A surface built from helices and crowded with charge poses a particular chemical problem for an antibody. Acidic and basic side chains lie among small patches of aliphatic carbon, so a binder must cover the nonpolar parts without leaving a buried charge unpaired. The target here, the flagellar protein FlgN from a Candidatus Fermentithermobacillaceae bacterium, presents such a surface, and the binder is an antibody Fv. All structures and binding outcomes described here come from computational prediction, not measurement.

The target sequence is: MTEKTLSFLLREIGSAIDRLIELAEQKTEVIVSGDVTGLNEIVAKEDDVSRSLAALEEERTRLAGPKAEASPEIETLRNSLREKAEKMRVLNERNQELLRQGLKLVEFELKLLMPQPSYKGAPAQGPVLFDHKV

The starting design is: VH: QVQLVQSGAEVRKPGASVKVSCKASGDSLFFYEVSWVRQAPGQGLEWMGSIDPFIGYTAYAQKFQGRVTITADESTSTAYMELSSLRSEDTAIYYCARLDSFYGRFDSWGKGTLVTVSS VL: DIQMTQSPSTLSASIGDRVTITCRASEGILNGLAWYQQKPGKAPKLLIYKASSLQSGAPSRFSGSGSGTDFTLTISSLQPDDFATYYCQQGLILPLTFGGGTKLEIK

Residues are numbered sequentially along each chain, not by an antibody convention. Each candidate is made from, and compared with, the best design so far, called the parent.

The first candidate combines heavy-chain Asp27 to Lys, heavy-chain Phe30 to Met and light-chain Leu30 to Arg. In the parent, Asp27 forms a salt bridge with target Arg60, Phe30 grazes target Glu57, Arg60 and Leu81, and Leu30 rests on target Leu103. The prediction for these mutations is that binding is sharply down. No reliable pose emerges. Reversing a paired charge and putting arginine against leucine are both plausible costs, though they cannot be separated.

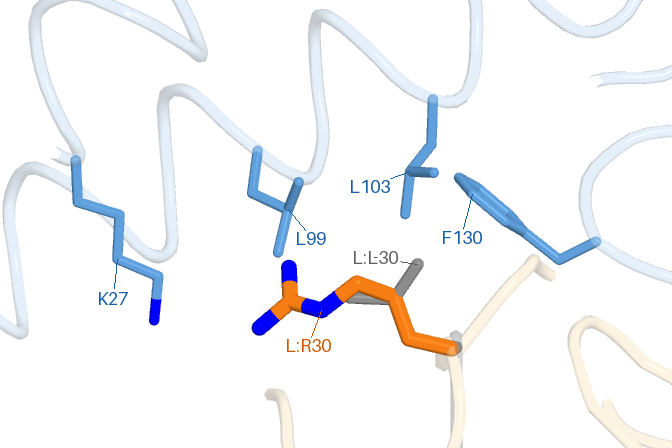
Light-chain Leu30 to Arg is overlaid on the parent's pose near target Leu99 and Leu103, with the old side chain gray, the new one orange and target residues blue. Dashes in these pictures mark polar contacts in a single prediction; the description keeps to bonds found in a majority of the models.

The next candidate carries heavy-chain Gly56 to Arg and light-chain Gly91 to Ala, at positions with no stable target contact. When binding is assessed, it is predicted to be about as strong as the parent's. The pose shifts, Ala91 stays clear of the target, and Arg56 approaches the like charge of target Arg82. Neither appears to add a useful interaction.

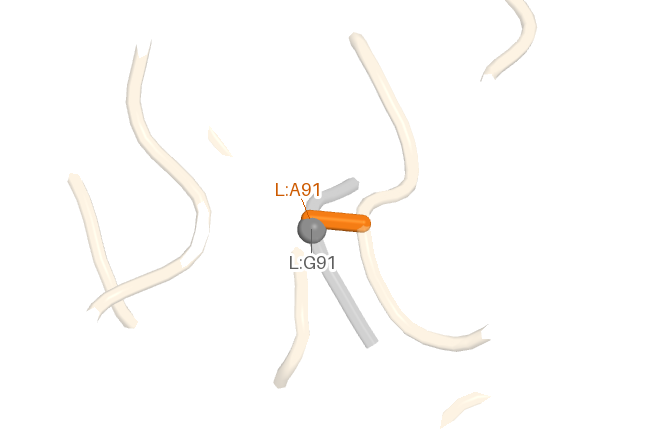
Light-chain Gly91 to Ala is shown with no target residue near enough to draw.

Heavy-chain Gly56 to Arg is then paired with heavy-chain Phe31 to Tyr, whose original ring lies against target Leu53. With both in place, predicted binding deteriorates relative to the parent. The complex cannot be placed with confidence, so no contacts explain the decline.

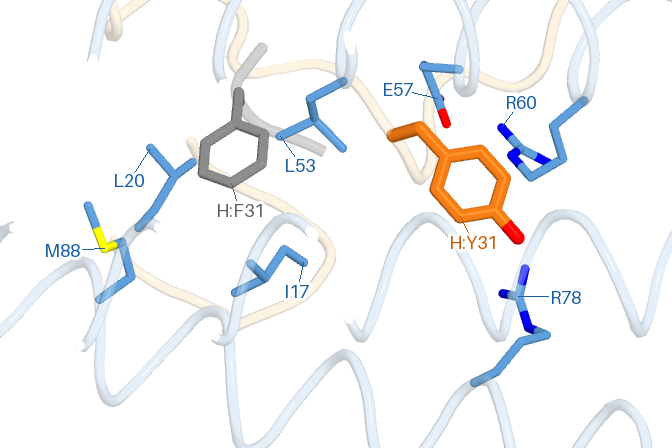
Heavy-chain Phe31 to Tyr is overlaid on the parent's pose near target Ile17, Leu20 and Leu53.

Heavy-chain Phe54 to Gly and Tyr57 to Thr alter the second heavy-chain loop. Phe54 covers target Leu81, Arg82 and Ala85 and makes a backbone hydrogen bond to Arg82, while Tyr57 leans on target Arg89. When these mutations are introduced, the modelled complex is far weaker. Its pose is uncertain, but the probable cost is lost aromatic surface, which suits both aliphatic residues and the long stems of arginines.

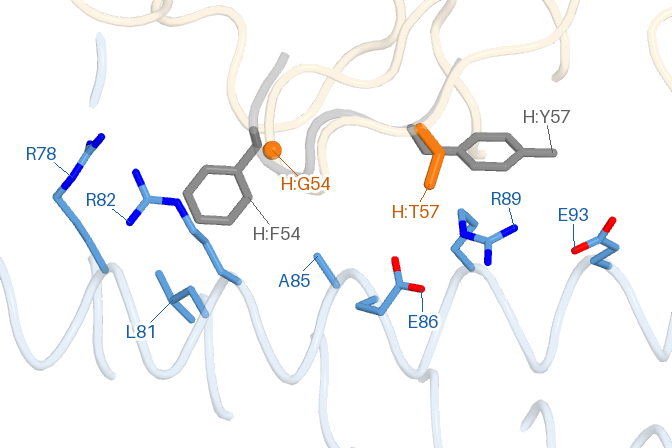
Heavy-chain Phe54 to Gly and Tyr57 to Thr are overlaid on the parent's pose beside target Leu81, Arg82, Ala85 and Arg89.

Heavy-chain Phe31 to Tyr returns with heavy-chain Val34 to Asn and Asp52 to Asn. Of the original residues, only Phe31 holds a steady contact, with target Leu53. Following these mutations, the target is expected to be bound better, and this candidate becomes the parent. In a shifted pose, Tyr31 spans target Leu53 and Ala54, while neither asparagine engages the target. Heavy-chain Asp27 gains a salt bridge to target Lys67, and heavy-chain Leu29 and Phe30 settle against target Glu57 and Ile17, respectively. The benefit may lie in this reseating of the loop. Tyr31 cannot take sole credit, having also appeared in a poorer candidate.

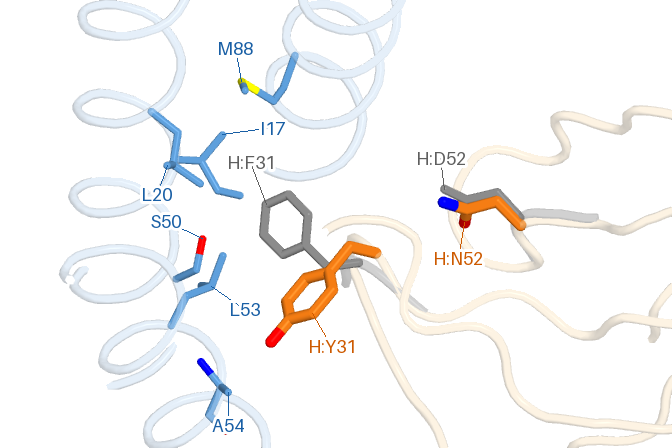
Heavy-chain Phe31 to Tyr and Asp52 to Asn are shown with target Ser50, Leu53 and Ala54.

Heavy-chain Phe102 to Ile and Tyr103 to Phe are tried with light-chain Leu30 to Gln. Phe102 sits against target Ser50, Tyr103 hydrogen-bonds to target Asp47, and Leu30 contacts target Leu99 and Leu103. These mutations are predicted to disfavor complex formation strongly. Phe103 lies on target Ser50 with no hydroxyl to offer Asp47, Ile102 and Gln30 only brush the target, and the first heavy-chain loop loses polar contacts as the pose moves. Reduced nonpolar packing probably contributes.

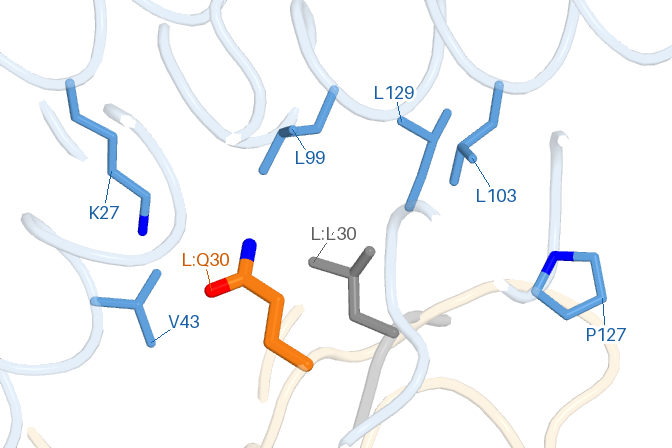
Light-chain Leu30 to Gln is shown with target Lys27, Val43, Leu99 and Leu103.

The next mutations are heavy-chain Leu29 to Asn, heavy-chain Phe30 to Tyr and light-chain Ile93 to Ala. Leu29 meets target Glu57 and Arg60, with a backbone hydrogen bond to the former; Phe30 nestles among target Ile17, Leu53, Ala85 and Met88; and Ile93 rests on target Arg100. The computed verdict is that binding is far down. No dependable pose results. A hydroxyl may be hard to accommodate in the nonpolar pocket around Phe30, although the other mutations also remove hydrophobic surface.

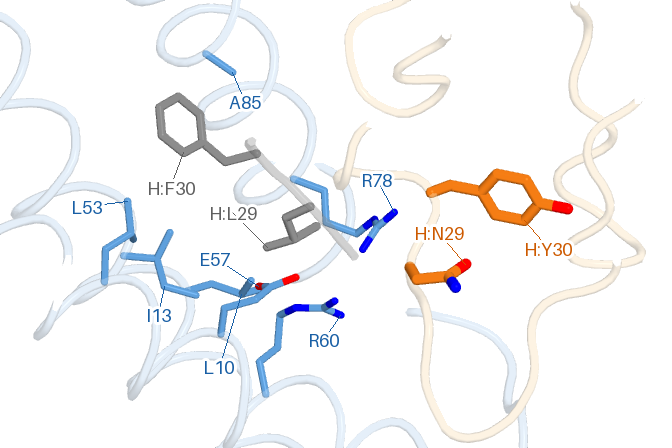
Heavy-chain Phe30 to Tyr and Leu29 to Asn are overlaid on the parent's pose near target Leu53, Glu57, Arg60 and Ala85.

Heavy-chain Gly104 to Tyr, at a position without steady contact, accompanies light-chain Ile93 to Ser, which replaces the side chain on target Arg100. Assessed against the target, this candidate is predicted to bind about as strongly as the parent. Tyr104 finds no partner, and Ser93 scarcely reaches Arg100. Heavy-chain Ile55 gains packing on target Arg89 as heavy-chain Leu29 loses it on target Glu57. The isoleucine at light-chain position 93 thus seems dispensable in this setting.

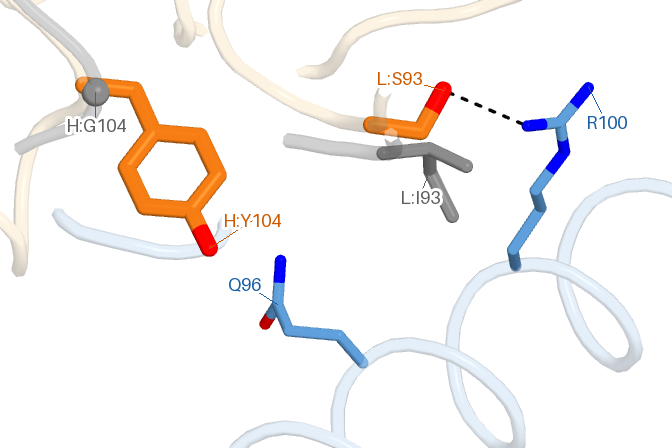
Light-chain Ile93 to Ser and heavy-chain Gly104 to Tyr are shown with target Gln96 and Arg100.

Heavy-chain Tyr57 to Leu and Tyr103 to His replace the ring on target Arg89 and the hydrogen-bond partner of target Asp47. For this pair, predicted binding deteriorates greatly. The pose is unresolved, but this is another large loss involving Tyr57, suggesting that leucine cannot match a flat ring against arginine. His103 may share the blame.

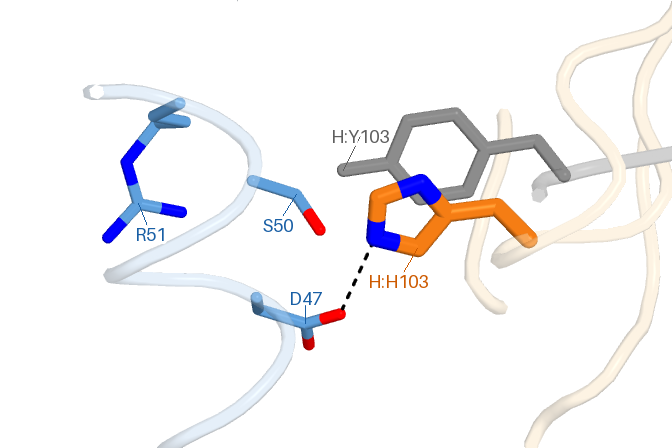
Heavy-chain Tyr103 to His is shown with target Asp47, Ser50 and Arg51.

Heavy-chain Gly56 to Arg is now joined by light-chain Ser53 to Arg; neither original residue touches the target steadily. When they are introduced, the modelled complex is tighter, and both pass into the new parent. Light-chain Arg53 forms a salt bridge with target Asp47, despite the nearby positive charge of target Arg51, while Arg56 makes no stable contact. The pose shifts, adding a backbone hydrogen bond from light-chain Leu92 to target Gln96 and breaking the bridge from heavy-chain Asp27 to target Lys67. The new ion pair is the likeliest source of the gain, since Arg56 accompanied no improvement earlier.

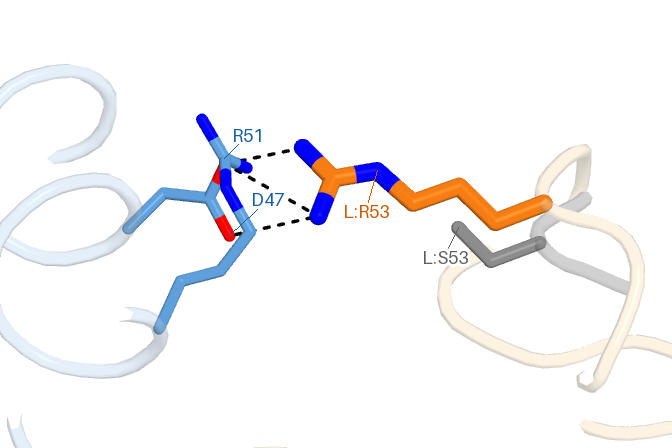
Light-chain Ser53 to Arg is shown with target Asp47 and Arg51.

Heavy-chain Tyr103 to Lys and Gly104 to Asn change a residue hydrogen-bonded to target Asp47 and its noncontacting neighbor. Following these mutations, the target is predicted to be bound better than by the parent, and both are carried forward. Neither new side chain holds a steady contact, and light-chain Lys50 loses its salt bridge to target Asp47. In the adjusted pose, however, the backbones of heavy-chain Phe30 and Tyr31 hydrogen-bond to target Glu57, and heavy-chain Tyr57 bonds to target Glu93. The advantage appears indirect, and it shows that the Tyr103 hydrogen bond is not essential here.

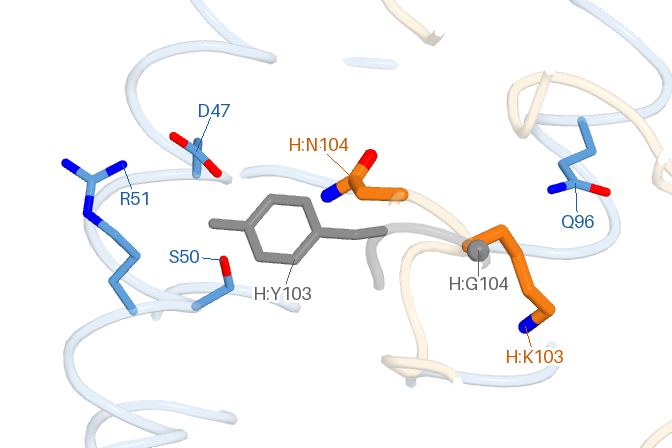
Heavy-chain Tyr103 to Lys and Gly104 to Asn are shown with target Asp47, Ser50, Arg51 and Gln96.

Heavy-chain Arg105 to Tyr changes a residue with no stable target contact, and light-chain Ile93 to Thr changes the one against target Arg100. The prediction is that they leave complex formation essentially unaffected. Thr93 keeps the Arg100 contact, and Tyr105 makes none. As the pose shifts, light-chain Glu27 pairs with target Arg100 while heavy-chain Phe54 leaves target Ala85, among other exchanges that seem to cancel.

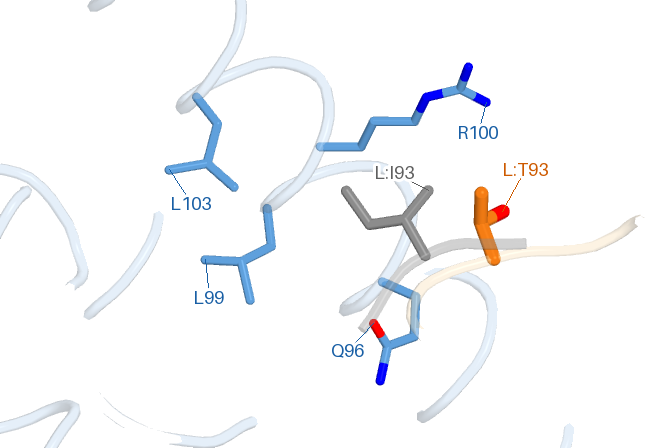
Light-chain Ile93 to Thr is shown with target Gln96, Leu99, Arg100 and Leu103.

Heavy-chain Ser28 to Leu and Tyr57 to Val are combined with light-chain Arg53 to His. The original side chains hydrogen-bond to target Glu57, engage target Arg89 and Glu93, and pair with target Asp47, respectively. The predicted result is that binding is steeply down. Leu28 only skims target Arg60, Val57 keeps Arg89 but loses Glu93, and His53 holds no steady contact. The backbone bonds from heavy-chain Phe30 and Tyr31 to target Glu57 also disappear. Stripping partners from these carboxylates probably outweighs the contacts recovered elsewhere.

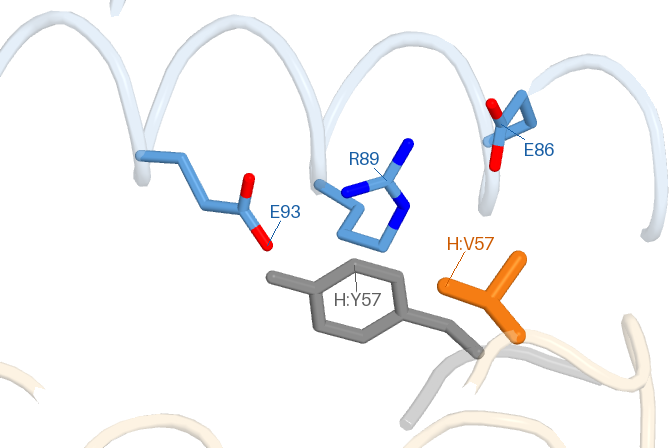
Heavy-chain Tyr57 to Val is shown with target Glu86, Arg89 and Glu93.

Light-chain Gly91 to Ala and Ile93 to Thr are next tried together; only Ile93 contacts the target, at Arg100. On assessment, this candidate is predicted to bind far less strongly than the parent. Ala91 remains out of contact, Thr93 moves to target Gln96, and in the altered pose heavy-chain Phe30 loses target Leu53, Glu57 and Met88. Each mutation was tolerated in other company, so together they may reshape their loop enough to unseat the heavy chain.

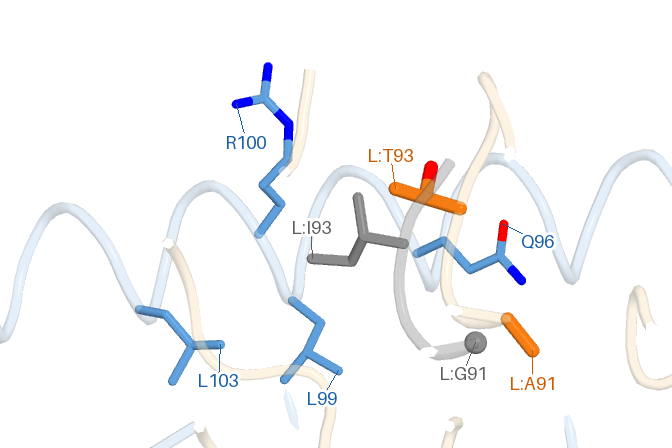
Light-chain Ile93 to Thr and Gly91 to Ala are shown with target Gln96, Leu99, Arg100 and Leu103.

Heavy-chain Arg105 to Tyr and light-chain Gly91 to Ala both fall at positions lacking steady target contact. With this pair, predicted binding holds roughly steady. Neither new residue engages the target. Heavy-chain Lys103 gains a salt bridge to target Asp47 while heavy-chain Tyr57 loses its bond to target Glu93, part of an apparently even trade. The result supports the view that Ala91 alone does not explain the preceding loss.

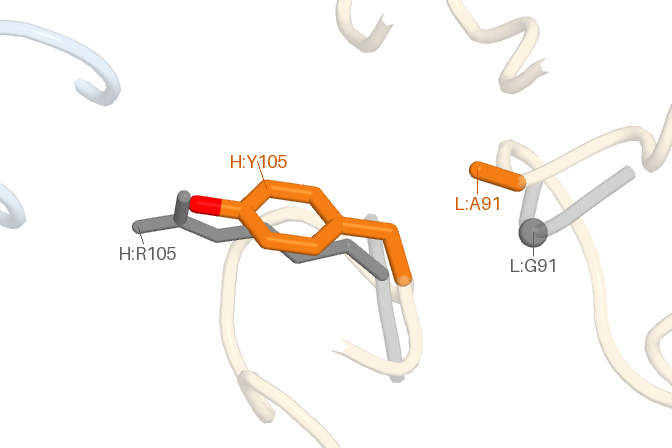
Heavy-chain Arg105 to Tyr and light-chain Gly91 to Ala are shown with no target residue within drawing range.

Heavy-chain Ser28 to Thr and Leu29 to Phe alter residues that hydrogen-bond to target Glu57, the leucine through its backbone while also resting on target Arg60. When they are introduced, the computed complex is weaker. Phe29 spreads across target Leu10, Glu57, Arg60, Arg78 and Leu81, but Thr28 makes only glancing contact, and the backbone bonds from heavy-chain Phe30 and Tyr31 to Glu57 are lost. Added bulk seems a poor exchange for that hydrogen-bond network.

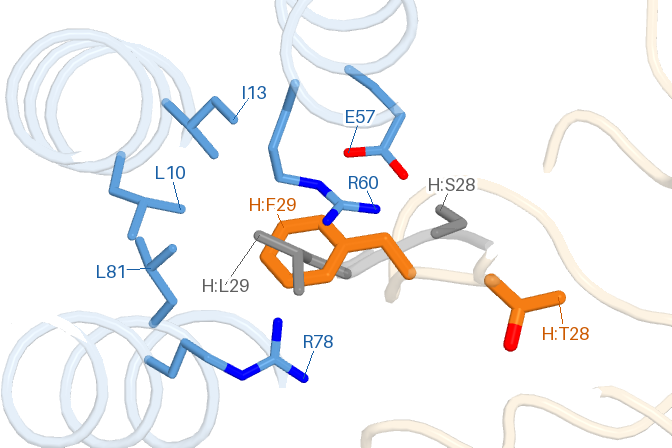
Heavy-chain Leu29 to Phe and Ser28 to Thr are shown with target Leu10, Glu57, Arg60 and Leu81.

The best design overall is therefore the candidate that introduced heavy-chain Lys103 and Asn104. It also carries heavy-chain Tyr31, Asn34, Asn52 and Arg56 and light-chain Arg53. It is predicted to bind far better than the starting design, with a moderately confident interface.

Its sequence is: VH: QVQLVQSGAEVRKPGASVKVSCKASGDSLFYYENSWVRQAPGQGLEWMGSINPFIRYTAYAQKFQGRVTITADESTSTAYMELSSLRSEDTAIYYCARLDSFKNRFDSWGKGTLVTVSS VL: DIQMTQSPSTLSASIGDRVTITCRASEGILNGLAWYQQKPGKAPKLLIYKASRLQSGAPSRFSGSGSGTDFTLTISSLQPDDFATYYCQQGLILPLTFGGGTKLEIK

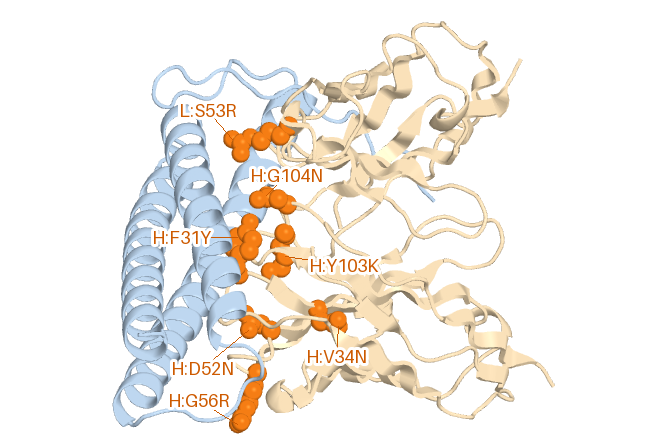
The final complex is shown with the target pale blue, the binder pale orange and side chains that differ from the start as orange spheres.

The predictions favor a binder that combines aromatic packing with partners for the target's charges. Heavy-chain Phe30 fills the nonpolar pocket of target Ile17, Leu53, Ala85 and Met88, flanked by heavy-chain Tyr31, Phe54 and Phe102. Heavy-chain position 57 appears to need tyrosine, with its ring on target Arg89 and its hydroxyl available to target Glu93. Ser28 and Leu29 suit a first heavy-chain loop whose backbone bonds to target Glu57. Charge is best matched by an acid at heavy-chain position 27, facing target Arg60, and arginine at light-chain position 53, facing target Asp47. Light-chain position 30 seems to prefer a nonpolar side chain such as leucine.

Because mutations came in groups, these preferences remain inferences. The predictions argue against shrinking the rings at heavy-chain positions 54 and 57, replacing Phe30, enlarging the residues beside target Glu57, and combining light-chain Ala91 with Thr93.